# Tuning a minibinder against a Magnetococcus tRNA methyltransferase

The target is tRNA (cytidine(34)-2'-O)-methyltransferase from Magnetococcus.

Target sequence: MPENNQTDASPLPPPAHSPLQVVLFRPEIPPNTGNIQRLCAVTGTTLQLVGPLGFKLDDRSLARAGMDYREWATVHSHRDWQSCEDFNTDACRWIPITTQASRHYHQMHYQPGDRLLFGAEGSGLPAQIHEKYGQNSVRIPMLARGRSLNLANSVSIVLYEALRQLEFPQLI

Starting binder sequence: MKIENFDDYADFALEQLKKKFSEYGLSEDNPETYNKMVNFGFFLYSAYKDGMTPEEIVEFIEKLAKEVKEKLNQ

Computed backbone of the complex, before any changes:
Amino acid sequence: MPENNQTDASPLPPPAHSPLQVVLFRPEIPPNTGNIQRLCAVTGTTLQLVGPLGFKLDDRSLARAGMDYREWATVHSHRDWQSCEDFNTDACRWIPITTQASRHYHQMHYQPGDRLLFGAEGSGLPAQIHEKYGQNSVRIPMLARGRSLNLANSVSIVLYEALRQLEFPQLI
Amino acid sequence: MKIENFDDYADFALEQLKKKFSEYGLSEDNPETYNKMVNFGFFLYSAYKDGMTPEEIVEFIEKLAKEVKEKLNQ
Repeated sequence: MPENNQTDASPLPPPAHSPLQVVLFRPEIPPNTGNIQRLCAVTGTTLQLVGPLGFKLDDRSLARAGMDYREWATVHSHRDWQSCEDFNTDACRWIPITTQASRHYHQMHYQPGDRLLFGAEGSGLPAQIHEKYGQNSVRIPMLARGRSLNLANSVSIVLYEALRQLEFPQLI
Repeated sequence: MKIENFDDYADFALEQLKKKFSEYGLSEDNPETYNKMVNFGFFLYSAYKDGMTPEEIVEFIEKLAKEVKEKLNQ
């Protein structure tokens, strides 16, 4: 847990209680986004959504996430990618999750504040994001002929490996 | 007008949000406004399940619009 860092030599940034961040680029499928929001809420993970969103705000499947008003501080939605970049000015890393990466997700050494970036269900991440942030990209190993993995499952897999490496800060 | 289920509730609440934000001059082009509108959408089922009445969610929207407006005036 970052708060138990009396032995750390590093300066403490004042930023969040959140040890990790999940960023969804143009999510398209409401149940996936809803499930991910619940996952982030119960793990103390900041969630960022980058529009345009591929669904309407009154979609019943989104509504089933049941976000509590107290959770609003941990969800940040951006109209577009530029707004997202403008919001994220600190030195925390971007870690794209993409099938194009050569490094497997468990081989990355996750750090507090890492931004785990996931692409749209249908189209993934655009080339410009791969070009700018792909140096830390990772993939979930799968059979060569397998179908793509559901977005919410992908987030769960990578998030919990990152949390495991950070020793599940504040989680019981 | 007639709120018989969650879909009716959501339609009502979102129309009221759009109306009130417009009355306060709040546009989706503004990052803070956009963020609050999206979070309101995620909140709707919780409000409905917890029994927040149509009158109460309108009051909540009014408070929300004021808070966003005050932030933008800083």

All structures and binding changes described here are computational predictions, not laboratory observations.

## 1. F42L and F43W

Making F42L and F43W in the starting binder is predicted to be helpful. Both positions lie in its second helix. Phe42 reaches target Thr33, Leu49, Leu62 and Met67. The smaller Leu42 keeps only Leu62 and Met67, but its backbone now hydrogen-bonds to target Gly66 as well as Met67. Trp43, like the phenylalanine before it, rests against target Tyr69 and Trp72.

Leucine may let the backbones settle together, and the broad indole may cover the target's aromatic rings better, though neither edit can be credited alone. This mutant becomes the incumbent, the design on which further edits are made.

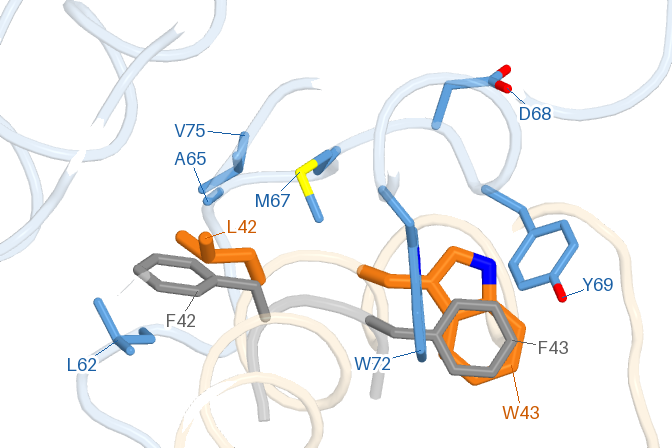
F42L and F43W near target Leu62, Met67, Tyr69 and Trp72, with old side chains gray, new ones orange and target residues blue. The close-ups each come from a single predicted structure, whose polar contacts are dashed; the discussion ignores those that don't recur across predictions.

## 2. Y34H and N35H

The pair Y34H and N35H is predicted to be very harmful. In the binder's second helix, Tyr34 lies against target Leu57, Ser77, His78 and Arg79, and His34 loses the contact with His78. Binder His35 preserves the hydrogen bond that Asn35 makes to the backbone of target Ser77, and also touches His76. The smaller, more polar ring at 34 may cover this strand less well, but the contact changes are modest for so large a setback.

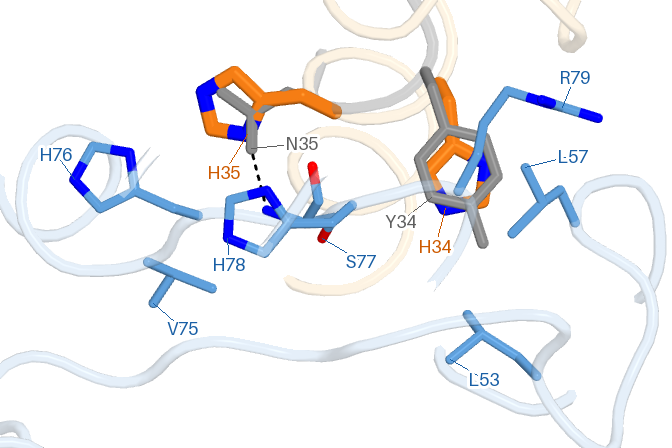
Y34H and N35H beside target Leu57, His76, Ser77, His78 and Arg79.

## 3. Y34F and F60W

Combining Y34F with F60W is expected to do serious harm. Binder Phe34 stays on target Ser77, His78 and Arg79, exchanging Leu57 for Leu53. In the binder's third helix, Trp60 meets target Tyr69 and Trp72 just as Phe60 does. Elsewhere, binder Ala10 and Asp11 no longer lean on target Arg60. The missing hydroxyl or the bulkier ring might shift the binder, but the contacts do not reveal which matters.

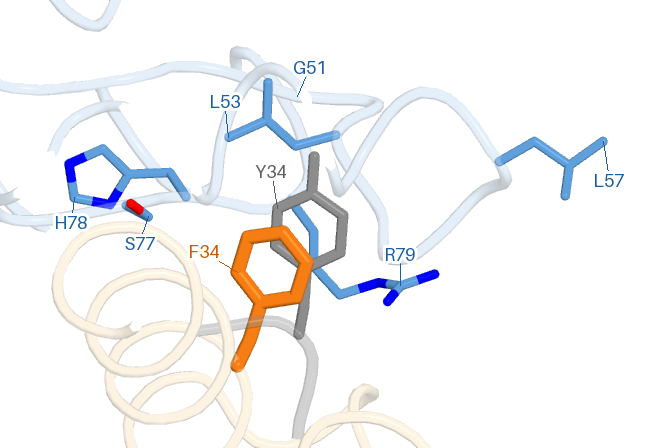
Y34F among target Leu53, Leu57, Ser77, His78 and Arg79.

## 4. E28P and W43N

For E28P with W43N, the prediction is very harmful. In the incumbent, loop residue Glu28 touches target Leu57, and Trp43 lies against target Tyr69 and Trp72. The mutant cannot be placed reliably on the target, so its contacts are unknown. A small polar amide is probably a poor substitute for an indole on an aromatic patch, and proline may also restrict the loop.

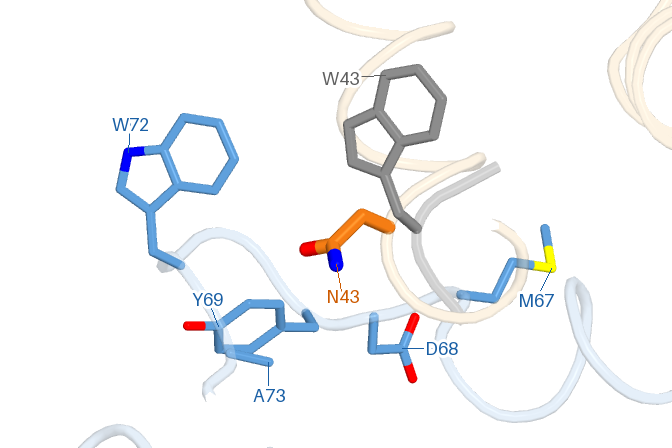
W43N near target Met67, Tyr69 and Trp72.

## 5. L42Y and F60V

The mutant carrying L42Y and F60V is predicted to be severely harmed. The incumbent's Leu42 fits against target Leu62 and Met67, while its Phe60 meets target Tyr69 and Trp72. No dependable bound arrangement emerges for the mutant. Since the starting binder accommodates phenylalanine at 42, any trouble there may come from tyrosine's hydroxyl entering a nonpolar site. Valine at 60 may be too short to reach the target's rings.

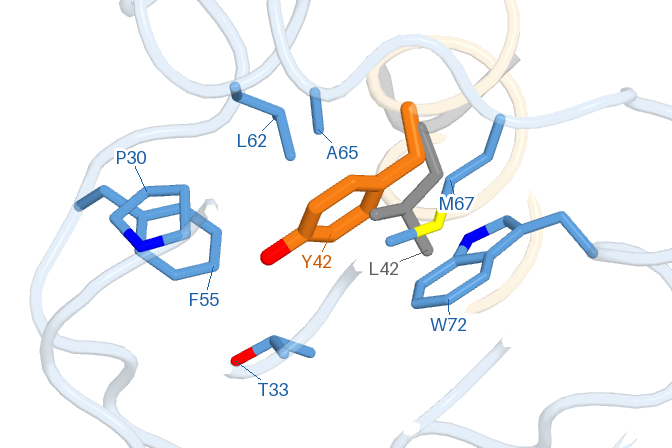
L42Y with target Thr33, Phe55, Leu62 and Met67.

## 6. E28D and N35F

Together, E28D and N35F are computed to be very harmful. The first edit shortens the binder side chain that touches target Leu57. The second removes the amide of Asn35, the binder's hydrogen-bonding partner for the backbone of target Ser77. The mutant's position is uncertain, but a phenyl ring has no donor or acceptor to offer a strand edge, which could contribute.

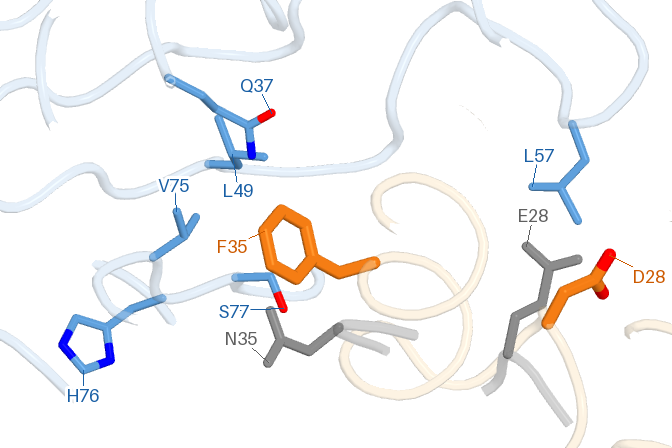
N35F and E28D near target Leu57, Val75, His76 and Ser77.

## 7. E28L and V38S

Substantial harm is predicted from E28L with V38S. Binder Glu28 and Val38, the latter in the second helix, both touch target Leu57, and Val38 also meets Ser77. The modelled complex is too doubtful to supply new contacts. Serine plausibly removes useful nonpolar surface, while leucine takes a charge from the loop, and these effects cannot be separated.

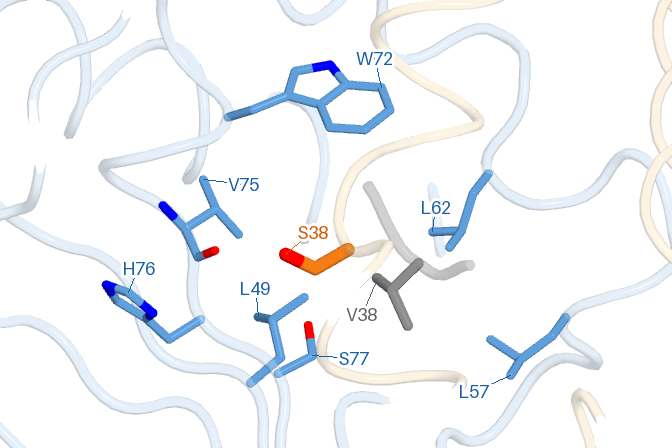
V38S near target Leu49, Leu57 and Ser77, with the mutant overlaid on the incumbent's pose.

## 8. F6M and Y34I

The edits F6M and Y34I are predicted to be highly harmful. Phe6, in the binder's first helix, covers target Ala63 and Arg64, and binder Tyr34 spans target Leu57 and Ser77 through Arg79. With both rings replaced, no trustworthy placement is found. Methionine and isoleucine are still hydrophobic, which suggests that shape or polar character also matters at one or both sites.

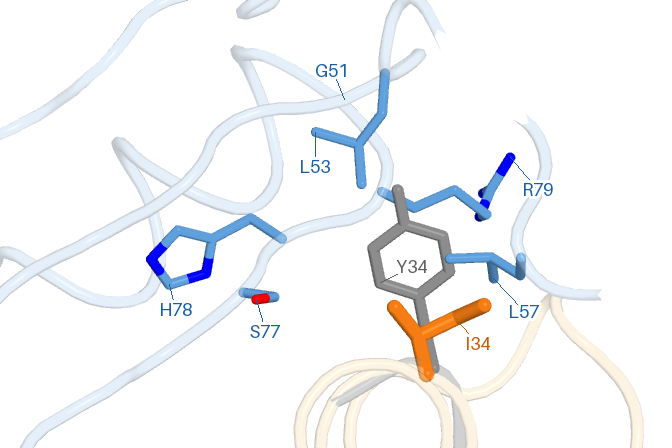
Y34I beside target Leu57, Ser77, His78 and Arg79, with the mutant superimposed on the incumbent's pose.

## 9. F6S and L44S

Introducing F6S and L44S is expected to be very harmful. In the incumbent, Phe6 and second-helix Leu44 converge on target Ala63, with Phe6 also reaching Arg64. Where the serines would sit is unresolved. Trading large nonpolar side chains for small polar ones may uncover this target helix, and could loosen the binder's own fold.

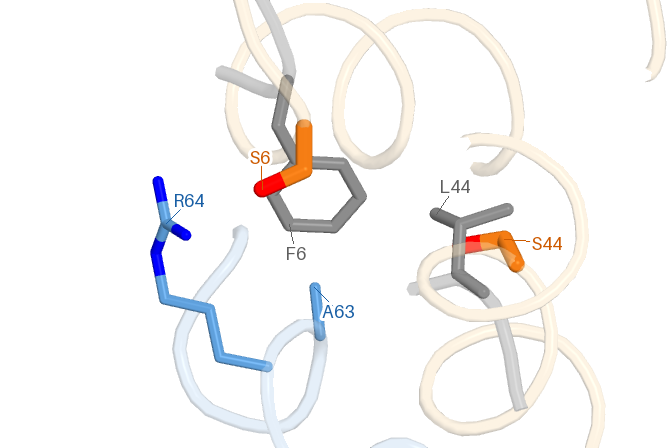
F6S and L44S near target Ala63 and Arg64, with the mutant laid over the incumbent's pose.

## 10. A10S and N39L

A10S with N39L is predicted to be harmful. In the binder's first helix, Ala10 contacts target Arg60, whereas Ser10 only grazes Ala63. In its second helix, Asn39 nestles against target Met67 and Trp72 while hydrogen-bonding to the backbone of Trp72 and Val75. Leu39 touches all these residues but forms no such bonds. A likely cost is that backbone polar groups are covered without being given a partner.

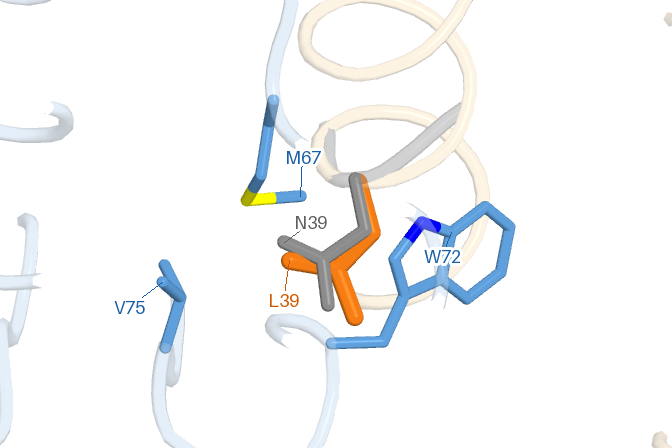
N39L among target Met67, Trp72 and Val75.

## 11. K36R and M37W

The neighboring edits K36R and M37W are predicted to be very harmful. In the binder's second helix, Lys36 lies along target Trp72 and Met37 touches target Leu57. Arg36 scarcely reaches Trp72, and Trp37 finds no consistent partner. The salt bridge from binder Lys18 to target Asp58 also disappears. Here, larger side chains apparently fit less well, even with the charge at 36 preserved.

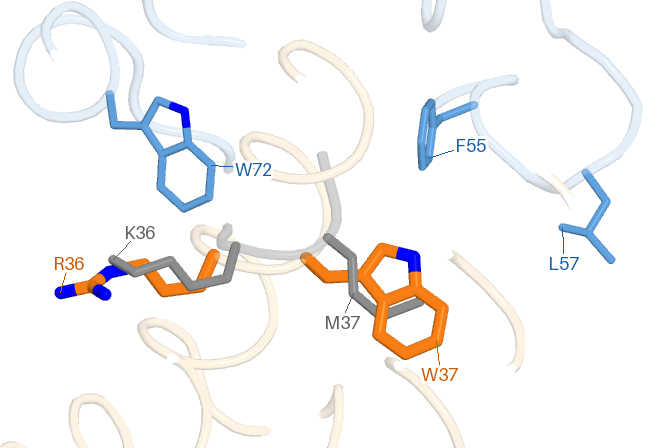
K36R and M37W with target Phe55, Leu57 and Trp72.

## 12. F6W and S46K

A harmful effect is predicted for F6W with S46K. Binder Trp6 retains target Ala63 but loses Arg64, which also loses its salt bridge to binder Asp7. Ser46, late in the binder's second helix, hydrogen-bonds to the backbone of target Gly66 and Met67. Lys46 instead rests against target Gly66 and Asp68 without those bonds. A short hydroxyl side chain seems to suit this loop better than a long charged one, even with an acidic residue nearby.

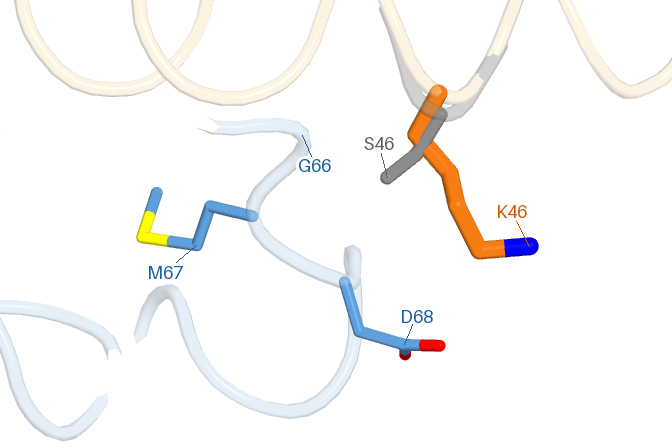
S46K beside target Gly66, Met67 and Asp68.

## 13. V38I and N39I

V38I and N39I together are computed to be strongly harmful. Binder Ile38 keeps the valine's contact with target Ser77 but moves from Leu57 to Leu53. Binder Ile39 touches target Met67, Trp72 and Val75 without the asparagine's backbone hydrogen bonds. Leucine at 39 shows the same loss, which strengthens the inference that these bonds matter, although each mutant carries a second edit.

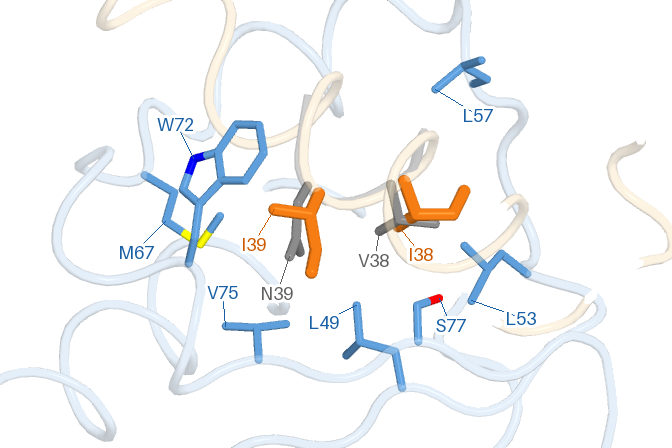
V38I and N39I among target Leu53, Leu57, Met67, Trp72, Val75 and Ser77.

## 14. F6Y and D11S

The combination of F6Y and D11S is predicted to be helpful. Tyr6 lies against target Arg60, whereas Phe6 covers Ala63 and Arg64. Ser11 gives up the salt bridge from Asp11 to target Arg60 and only brushes Asp58. Meanwhile, binder Ala10 moves from target Arg60 to Asp58, binder Leu14 gains target Leu57, and binder Tyr45 gains target Ala63.

Removing a negative charge near target Asp58 may let the first helix settle differently, and a tyrosine ring is a good partner for arginine. Either edit could be responsible. This mutant becomes the incumbent, keeping F42L and F43W as well.

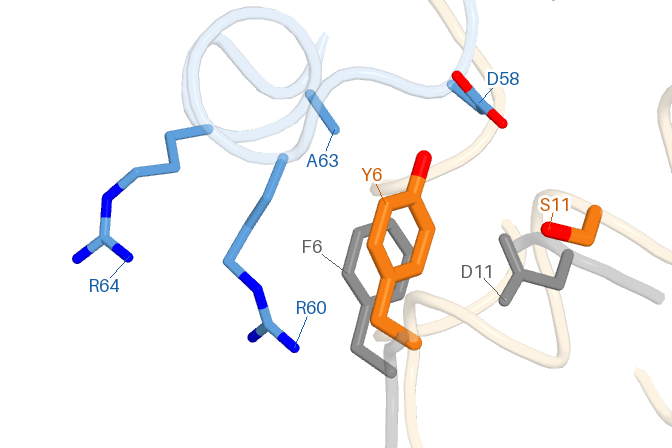
F6Y and D11S near target Asp58, Arg60, Ala63 and Arg64.

## 15. K36Y and S46Y

On the new incumbent, K36Y with S46Y is predicted to be very harmful. Where Lys36 lies against target Trp72, Tyr36 only skims Tyr69 and Trp72. Binder Tyr46 touches target Ala65 and Gly66 but lacks the serine's backbone hydrogen bonds, as lysine does at this position. Binder Asp7 also loses its salt bridge to target Arg60. The added rings may hold the surfaces out of register.

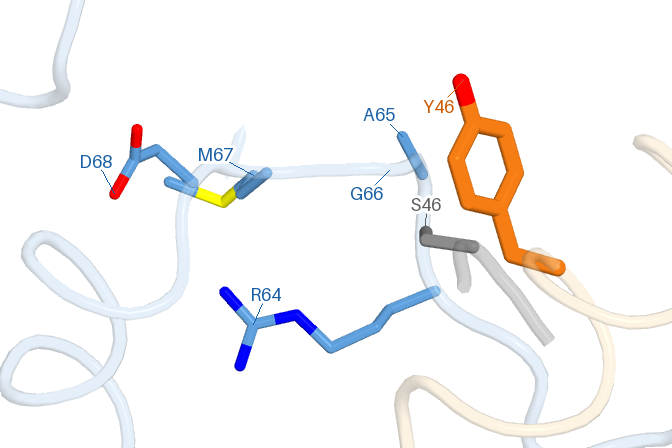
S46Y beside target Ala65, Gly66, Met67 and Asp68.

## 16. Y45A and F60P

Great harm is expected from Y45A with F60P. In the binder's second helix, Tyr45 rests on target Ala63, while Ala45 makes only glancing contact with Leu62 and Ala63. Pro60 loses the phenylalanine's hold on target Tyr69 and Trp72, and binder Lys36 also leaves Trp72. Besides removing aromatic surface, proline lacks a backbone NH and may distort the third helix.

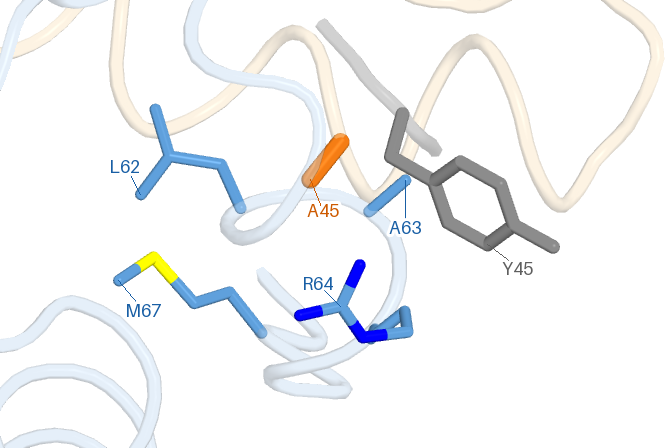
Y45A near target Leu62, Ala63, Arg64 and Met67.

## 17. Y34F and K36L

Pairing Y34F with K36L is predicted to be harmful. Binder Phe34 keeps the tyrosine's contacts with target Ser77, His78 and Arg79. Binder Leu36 retains target Trp72 and adds Leu12, while the third helix picks up target Ser10 and Pro11. These contacts do not explain the decline, and they show that touching more of the target need not improve predicted binding.

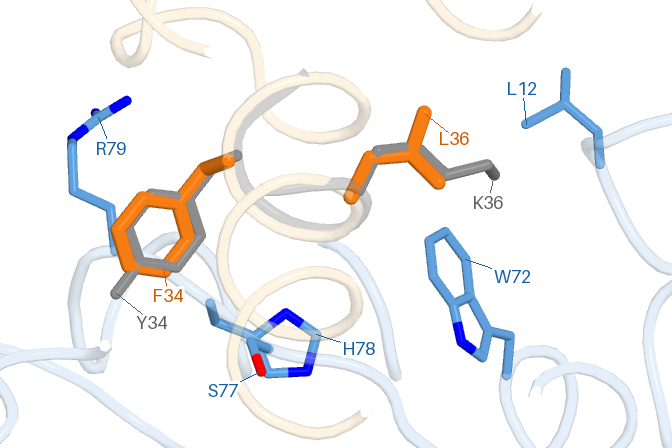
Y34F and K36L with target Leu12, Trp72, Ser77, His78 and Arg79, the incumbent overlaid on the mutant's pose.

## The resulting design

Mutant 14 is the best overall. It carries F6Y, D11S, F42L and F43W, is predicted to be far better than the starting binder, and has a confidently modelled interface.

Final binder sequence: MKIENYDDYASFALEQLKKKFSEYGLSEDNPETYNKMVNFGLWLYSAYKDGMTPEEIVEFIEKLAKEVKEKLNQ

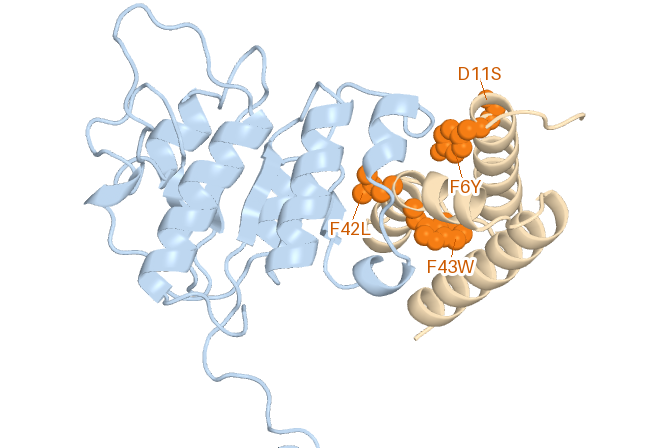
The whole final complex, with the target pale blue, the binder pale orange and the side chains changed by F6Y, D11S, F42L and F43W as orange spheres.

## What this target wants from a binder

Because the edits come in pairs, preferences at single positions are inferences. The predictions favor an interface built on the binder's second helix, with Leu42 against target Leu62 and Met67, and Trp43 against target Tyr69 and Trp72. Binder Lys36, Phe40, Phe60 and Leu64 complete the cover around Trp72. They also favor tyrosine at 34 along target Ser77 through Arg79, a compact nonpolar valine at 38, and a ring at 45 over target Ala63.

Where the target offers backbone, the predictions favor short polar side chains on the binder: Asn35 for target Ser77, Asn39 for target Trp72 and Val75, and Ser46 for target Gly66 and Met67. On the first helix, they favor Tyr6 and Asp7 beside target Arg60, with a small neutral residue at 11 near target Asp58.

The predictions argue against hydrophobic replacements for those asparagines, bulky residues at 46, tyrosine at 42, and small polar residues at 38, 43 or 44. Every mutant that replaces binder Tyr34, Lys36 or Phe60 is predicted to suffer, even when the substitution looks conservative.